Reshaping a minibinder against a Streptomyces LytR protein

The surface that this binder covered in the models was a stretch of beta strands bordered by loops, with aromatic side chains set among charged and polar ones. It belongs to the LytR cell envelope-related transcriptional attenuator from Streptomyces, and the sequence used may be just one domain of that protein.

Target sequence: MSMQEAAEEADKIVSSTMRAVKPPVAWAHSVSSESSCGTSGEGTRTGSVTRRAAVLTVISDERRGNFLGVLERHWKKSGYEITSVRNHPDNPAIFAATPDDFRMSLEVGYKGQVFLDVTTPCVAESEVAPPNPEPGEPEYTGEKPPLPDRRSDFWSARTPVTSGGSESTAN

Starting binder, 66 residues: MSLLIEAFRLVLDGYKNGEITDEEAEKYAAALSRLFEQEGDIDEDEFFSGFNEIYSELSFAIERNK

The two are predicted to dock like this:
């Protein structure tokens, strides 16, 4: 497997993950990165690709748990292993791995900025093209996305999600 | 760019270059995070945009090596 082929698989994971969020969120590609893994024990030059998406939708403190829960459930349903959960009140994160050792993180930063990262295993070095977005996905611009600035009635709300299936009657 | 952001970039680079262990990088990241939280005289949006980028990159790099 080459770095290009692995990067394409990482892009599918980013797309699949973002499509799992309901209601949909706005997001953008951030700058893609590459790193050397050094030379394998067999003398082959190896590298890894990291694809990053940034969520542009403002996710309130009250809705953060729902957002993280959606992604954790999606990754488990996809057959990925949840490898670590960080329960920090301000900077929570979830980390996972595929059976083929693609690693991913969803990290909440300061000011509510959310990054989704997918990193490939160490594979044979190759040239790597920018993300090729699927129809309806944001274009890759190569620029860093802003802090979240898109309001959502669901994700930006400050009220807890009510479960149980009963409707409240308005006064 | 603040000296704290540059220091954080050096930690990230040191880890990626194999100059520090994942245990050392975790300790340094925690210390730098605490210092960033104590800084009171910075344009918060510009600072945290830079901080979030580096911290998430380092945090994920450490997790991948576990």

The binder laid its third helix across this surface, and all the mutations below were on that helix unless noted. Each step was made on the best design so far, the baseline, and compared with it. Every structure and every effect on binding came from computational prediction, and none was measured.

The first step combined F51L with K66Y. The binder's F51 rested against Y110 on a target strand, while K66, at the binder's looped tail, had no lasting contact. The pair was predicted to impair binding. The variant could not be placed reliably on the target, so neither mutation could be singled out, and the starting design remained the baseline.

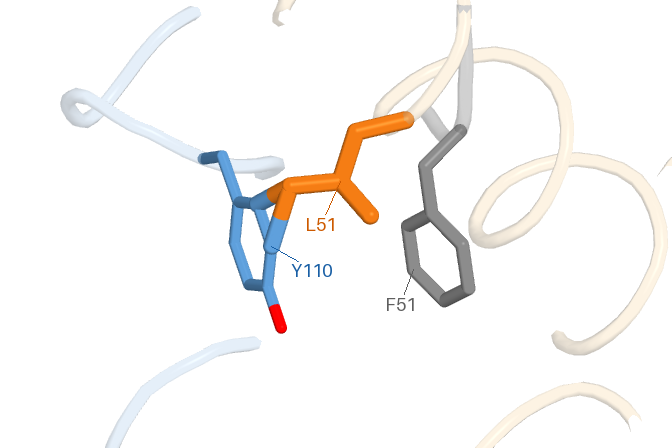
F51L beside target Y110, with the old side chain in gray, the new one in orange and target residues in blue. Each close-up shows one of several predicted models, with close polar atoms joined by dashes; the discussion ignores those that don't recur across predictions.

Next came N52Y and Y55D. The binder's N52 lay against target G109 and Y110, hydrogen bonding to the Y110 backbone and to Q113, and Y55 grazed target R86 and E107. This variant was expected to be a much weaker binder, and its position on the target was uncertain. A tyrosine may have been too bulky for the asparagine's place, or the new aspartate may have been repelled by target E107.

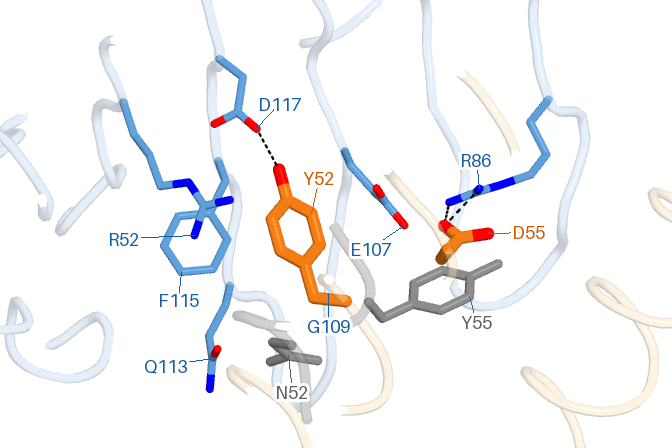
N52Y and Y55D among target residues including R86, E107, G109 and Q113.

F48R replaced a binder ring that leaned on target Y110 and K111. Predicted binding was essentially unchanged. The arginine lay against target L147 instead, suggesting that an aromatic ring was dispensable here. The baseline stayed as it was.

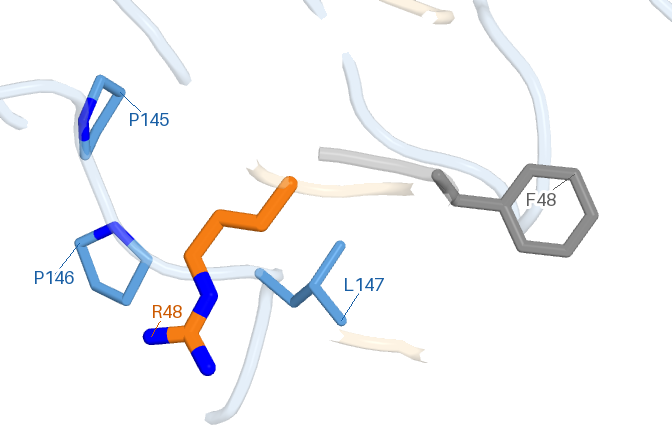
F48R near target P145, P146 and L147, with the old binder overlaid on the new pose.

E53V removed a binder glutamate that touched K144 in a target loop. It made no appreciable difference to predicted binding and was not kept. The valine met target F115 and P145, so nonpolar contact may have made up for what the glutamate had offered.

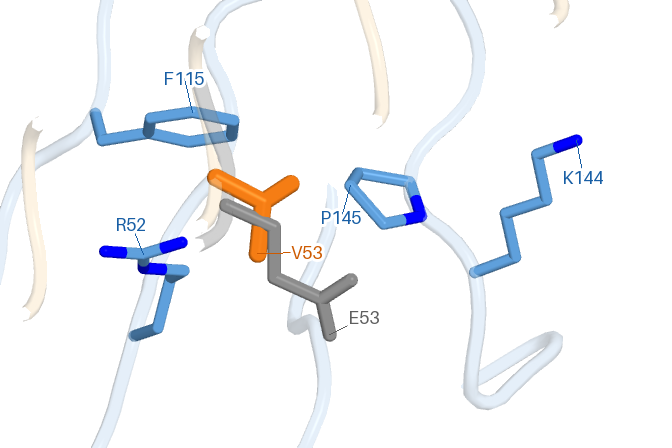
E53V with target R52, F115, K144 and P145.

The following step paired F51L with S56A. The binder's F51 contacted target Y110, and S56 hydrogen bonded to target R52. Together they were predicted to improve binding greatly, and both entered the baseline. L51 had no steady target contact, A56 sat against target E107, and the binder's S49 now reached target L147. Alanine favors helices and has no hydroxyl to strip of water, so it may have let the helix settle against the strands. Neither mutation was tested alone, however, so the credit belonged to the pair.

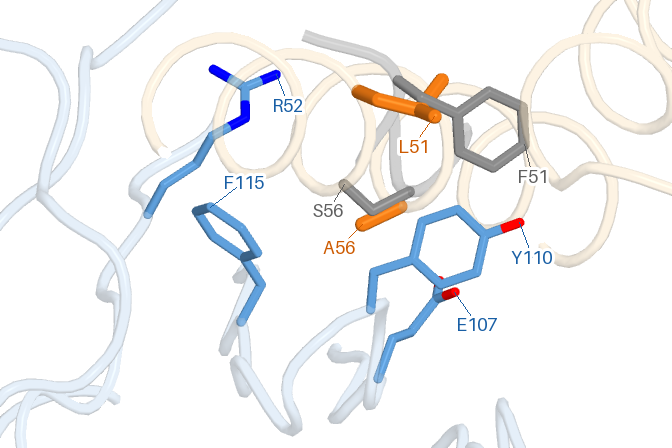
S56A and F51L with target R52, E107, Y110 and F115.

E57A and R64K were then tried together. The binder's E57 only brushed target R52, while R64 lay along target R103 and T119. The result was expected to be a weaker binder and was dropped. Both new residues kept the same partners, so the contacts did not explain the loss, although removing a negative charge near target R52 could have contributed.

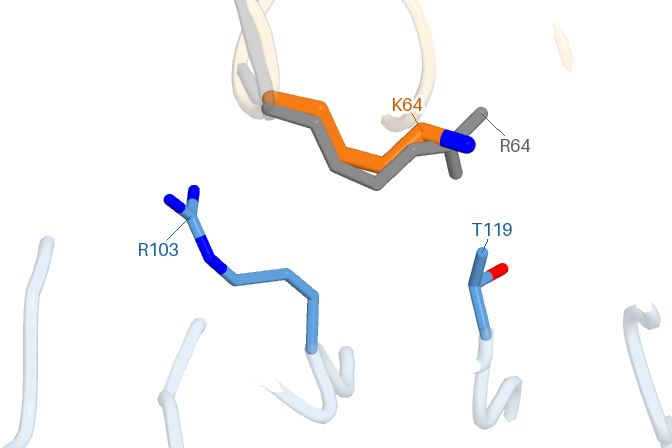
R64K beside target R103 and T119.

F48K changed a binder ring that, in this baseline, touched target Y110. The mutation was predicted to improve binding and was carried forward. The lysine still lay against Y110, and the binder's D45 gained both close contact and a hydrogen bond with that tyrosine. The binder's N52 exchanged its hydrogen bonds to the target's Y110 backbone and Q113 for one to target N91. A slender side chain may have left room for D45 to approach. Arginine had brought no such gain, but it has a broader tip and was tried on an earlier baseline.

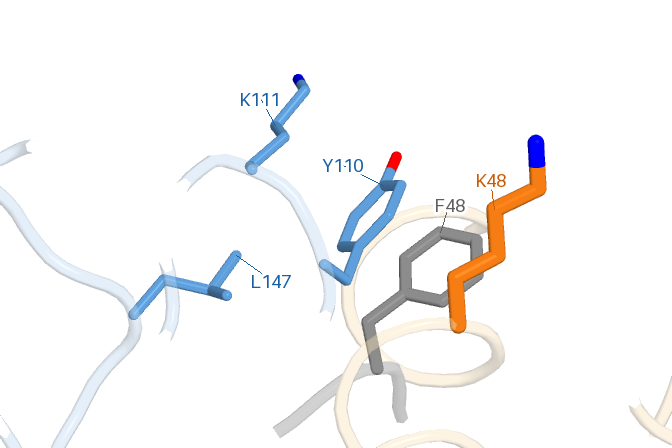
F48K with target Y110, K111 and L147.

Another step joined E44P to F60I. The binder's E44 just reached target Y110, whereas F60 spread across target F95, R103, M104, S105, D117 and T119. Binding was predicted to be severely impaired. P44 made no lasting contact, and I60 no longer reached target F95. The binder's S59 also lost its hydrogen bond to target E107, and R64 came away from target R103, though S59 and E63 found new contacts. Isoleucine probably covered this patch less well than a flat ring, but proline may also have disturbed the start of the helix.

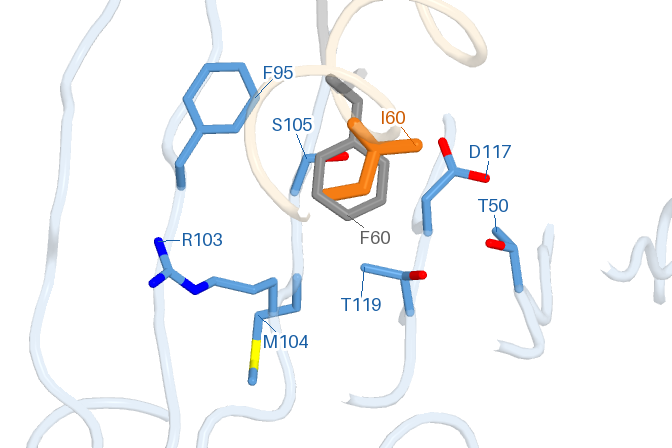
F60I among target residues including F95, R103, S105, D117 and T119.

K48L and R64T altered the binder's lysine against target Y110 and its arginine against target R103 and T119. The prediction was for a weaker binder. L48 touched target Y110, K111 and L147, and the binder's L3 and S49 made new contacts, but D45 lost its hold on Y110 and its salt bridge to K111. T64 only skimmed target R103. Either the displaced aspartate or the shorter side chain at position 64 could have been responsible.

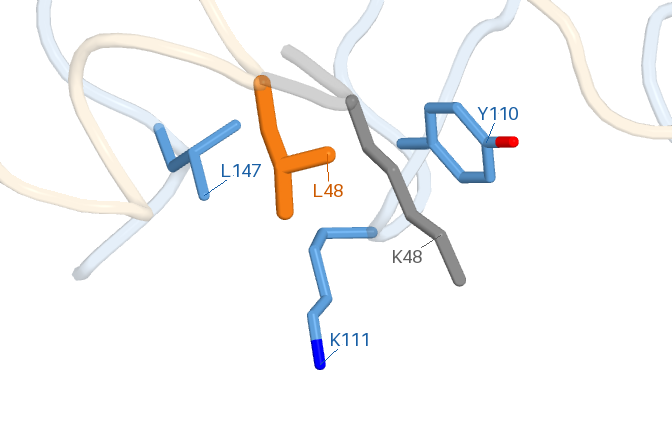
K48L with target Y110, K111 and L147.

K48Y, on its own, put a ring where the binder's lysine met target Y110. It was predicted to impair binding sharply. Y48 touched target Y110, K111 and L147, and the binder's E44, S49 and L51 all gained contacts, including a salt bridge from E44 to K111. Yet the binder's D45 again lost its links to Y110 and K111. The likely lesson was that extra contact around position 48 could not repay the loss of that polar arrangement.

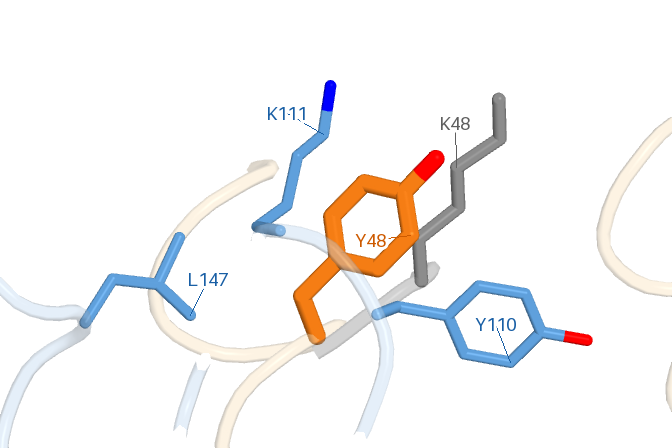
K48Y with target Y110, K111 and L147.

E53D shortened a binder glutamate that now lay against target F115 and K144 and formed a salt bridge with the latter. This was expected to give a weaker binder, and the baseline stood. The aspartate kept F115 but paired with target R52 in place of K144. Since valine had been tolerated on the starting design, charge alone seemed a poor explanation. Aspartate's smaller nonpolar surface, or its poor fit in helices, may have mattered.

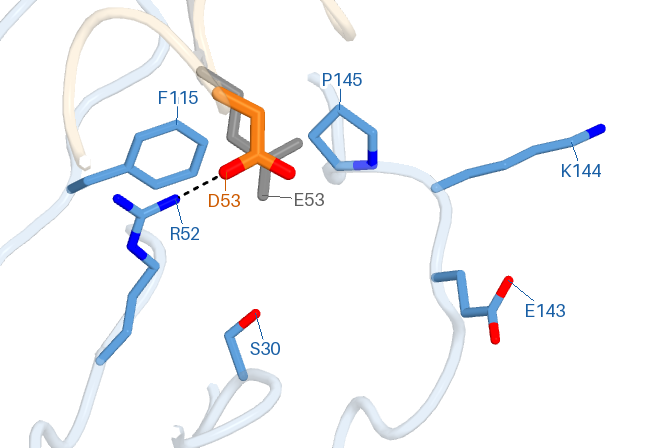
E53D among target residues including R52, F115 and K144.

D45Y was combined with S59Q. The binder's D45 hydrogen bonded to target Y110, formed a salt bridge with K111 and touched L147, while S59 hydrogen bonded to target R86 and E107. A large drop in binding was predicted, and no dependable arrangement of the complex emerged. Both mutations enlarged a small polar residue with well-defined partners, so either could have spoiled the fit.

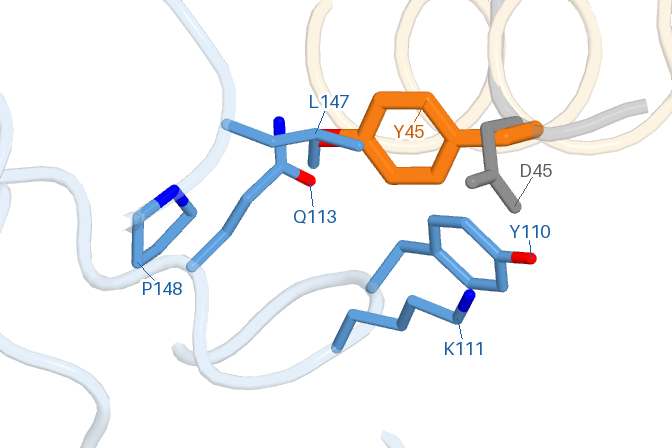
D45Y near target Y110, K111 and L147, with the variant overlaid on the earlier design's pose.

A56I enlarged the binder's alanine, which sat against target E107 and F115. The variant was expected to be a far weaker binder. Isoleucine kept both partners, but contacts shifted farther along the helix. The binder's D45 no longer nestled against target Y110, and N52 went back from target N91 to the Y110 backbone. The branched side chain probably needed more room than the site offered and nudged the helix out of place.

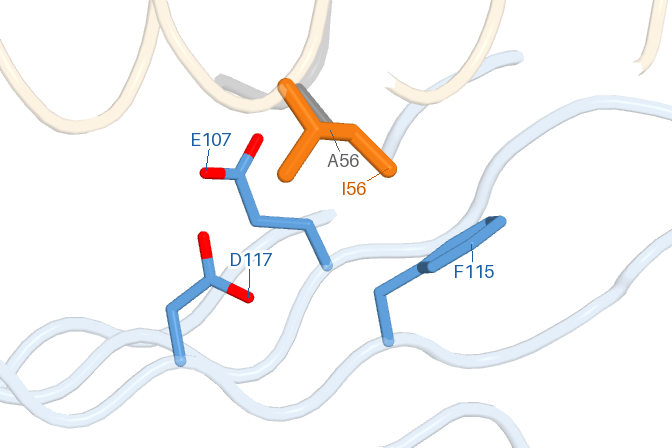
A56I with target E107, F115 and D117.

E53D was then paired with E57A. The binder's E53 contacted target F115 and K144, and E57 lightly touched target R52 and D117. The combination was predicted to impair binding heavily. D53 formed salt bridges to both target R52 and K144, and A57 still grazed R52, but the binder's N52 lost target N91 and A56 lost target F115. The drop exceeded that of E53D alone, which suggested that E57 mattered more than its faint contacts implied, perhaps through its charge.

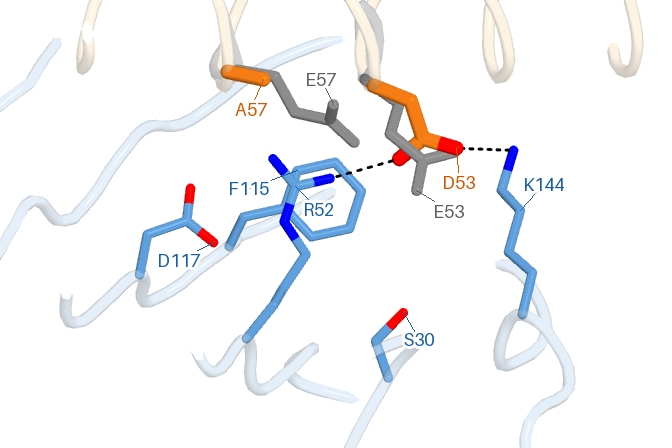
E53D and E57A among target residues including R52, F115, D117 and K144.

K48F and E53Y placed rings at the binder's lysine beside target Y110 and its glutamate beside target F115 and K144. This design was expected to bind much more weakly, and it could not be positioned with any certainty. Restoring F48 presumably undid the benefit of lysine, while Y53 removed a salt bridge and added bulk, but their shares could not be separated.

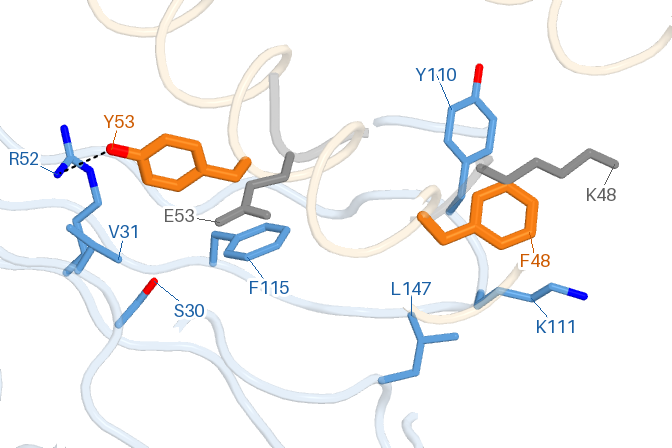
E53Y and K48F among target residues including Y110, K111, F115 and L147.

F60N came with E63Y. The binder's F60 covered the strand patch around target F95, R103 and T119, and E63 also rested on F95. Predicted binding suffered greatly, with no trustworthy model of the complex. A small polar asparagine seemed a poor substitute for the broad ring, although a tyrosine crowding target F95 might also have done harm.

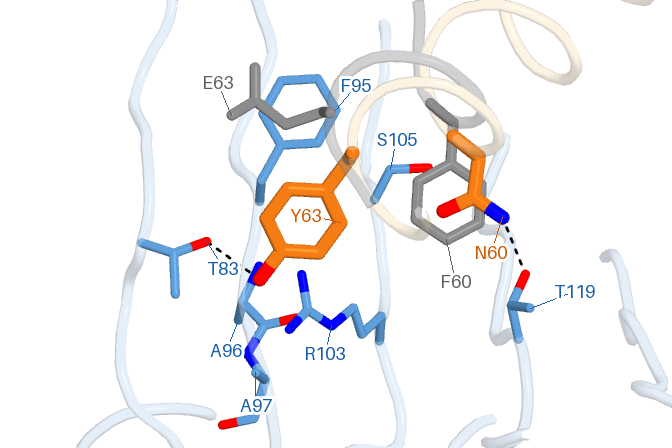
F60N and E63Y among target residues including F95, R103, S105 and T119.

D45M and E63L made two binder acids nonpolar. D45 engaged target Y110, K111 and L147, and E63 lay against target F95. The pair was predicted to impair binding strongly, and the binder's placement was again unresolved. Methionine could not reproduce the aspartate's salt bridge, a plausible cause, though the leucine's part remained unknown.

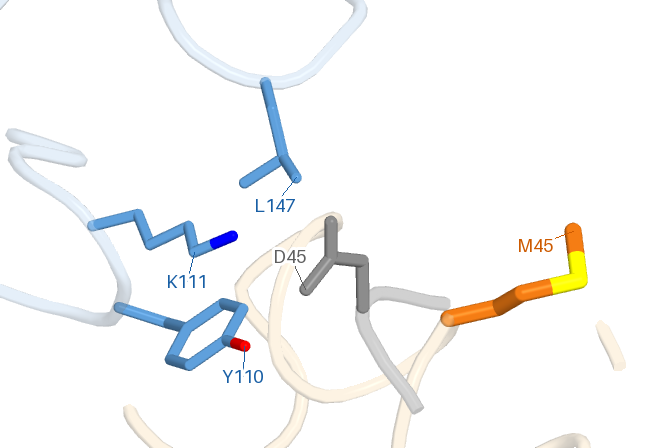
D45M near target Y110, K111 and L147, with the variant overlaid on the earlier design's pose.

The best design overall carried F48K, F51L and S56A. It was expected to be a much stronger binder than the starting design, and its interface was modelled with confidence.

Final binder: MSLLIEAFRLVLDGYKNGEITDEEAEKYAAALSRLFEQEGDIDEDEFKSGLNEIYAELSFAIERNK

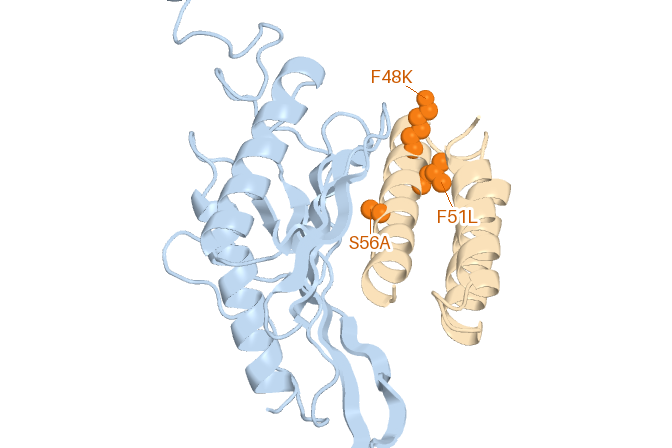
The whole final complex, with the target in pale blue, the binder in pale orange and the side chains that differ from the start as orange spheres.

For this target, the predictions favored a helix with slim side chains along much of its contact face. Near its start, they favored binder D45 engaging target Y110 and K111, with lysine at position 48 in preference to an aromatic ring. In the middle, they favored alanine at binder position 56 against target E107 and F115, introduced together with leucine at 51. The binder's N52 and S59 supplied hydrogen bonds to target N91, R86 and E107, and E53 and E57 were best left as glutamates, although valine at 53 was tolerated early on. Toward the far end, the binder's F60 covered the patch between target F95 and T119, supported by E63 and R64. The evidence was firmest at positions 48, 53 and 56, since the others were only changed in pairs.

The predictions argued against bulk at binder positions 48 and 56, aspartate at 53, and combinations that gave up D45 or F60. Fresh contacts and salt bridges did not reliably help, especially when they came at the expense of those that already held the helix in place.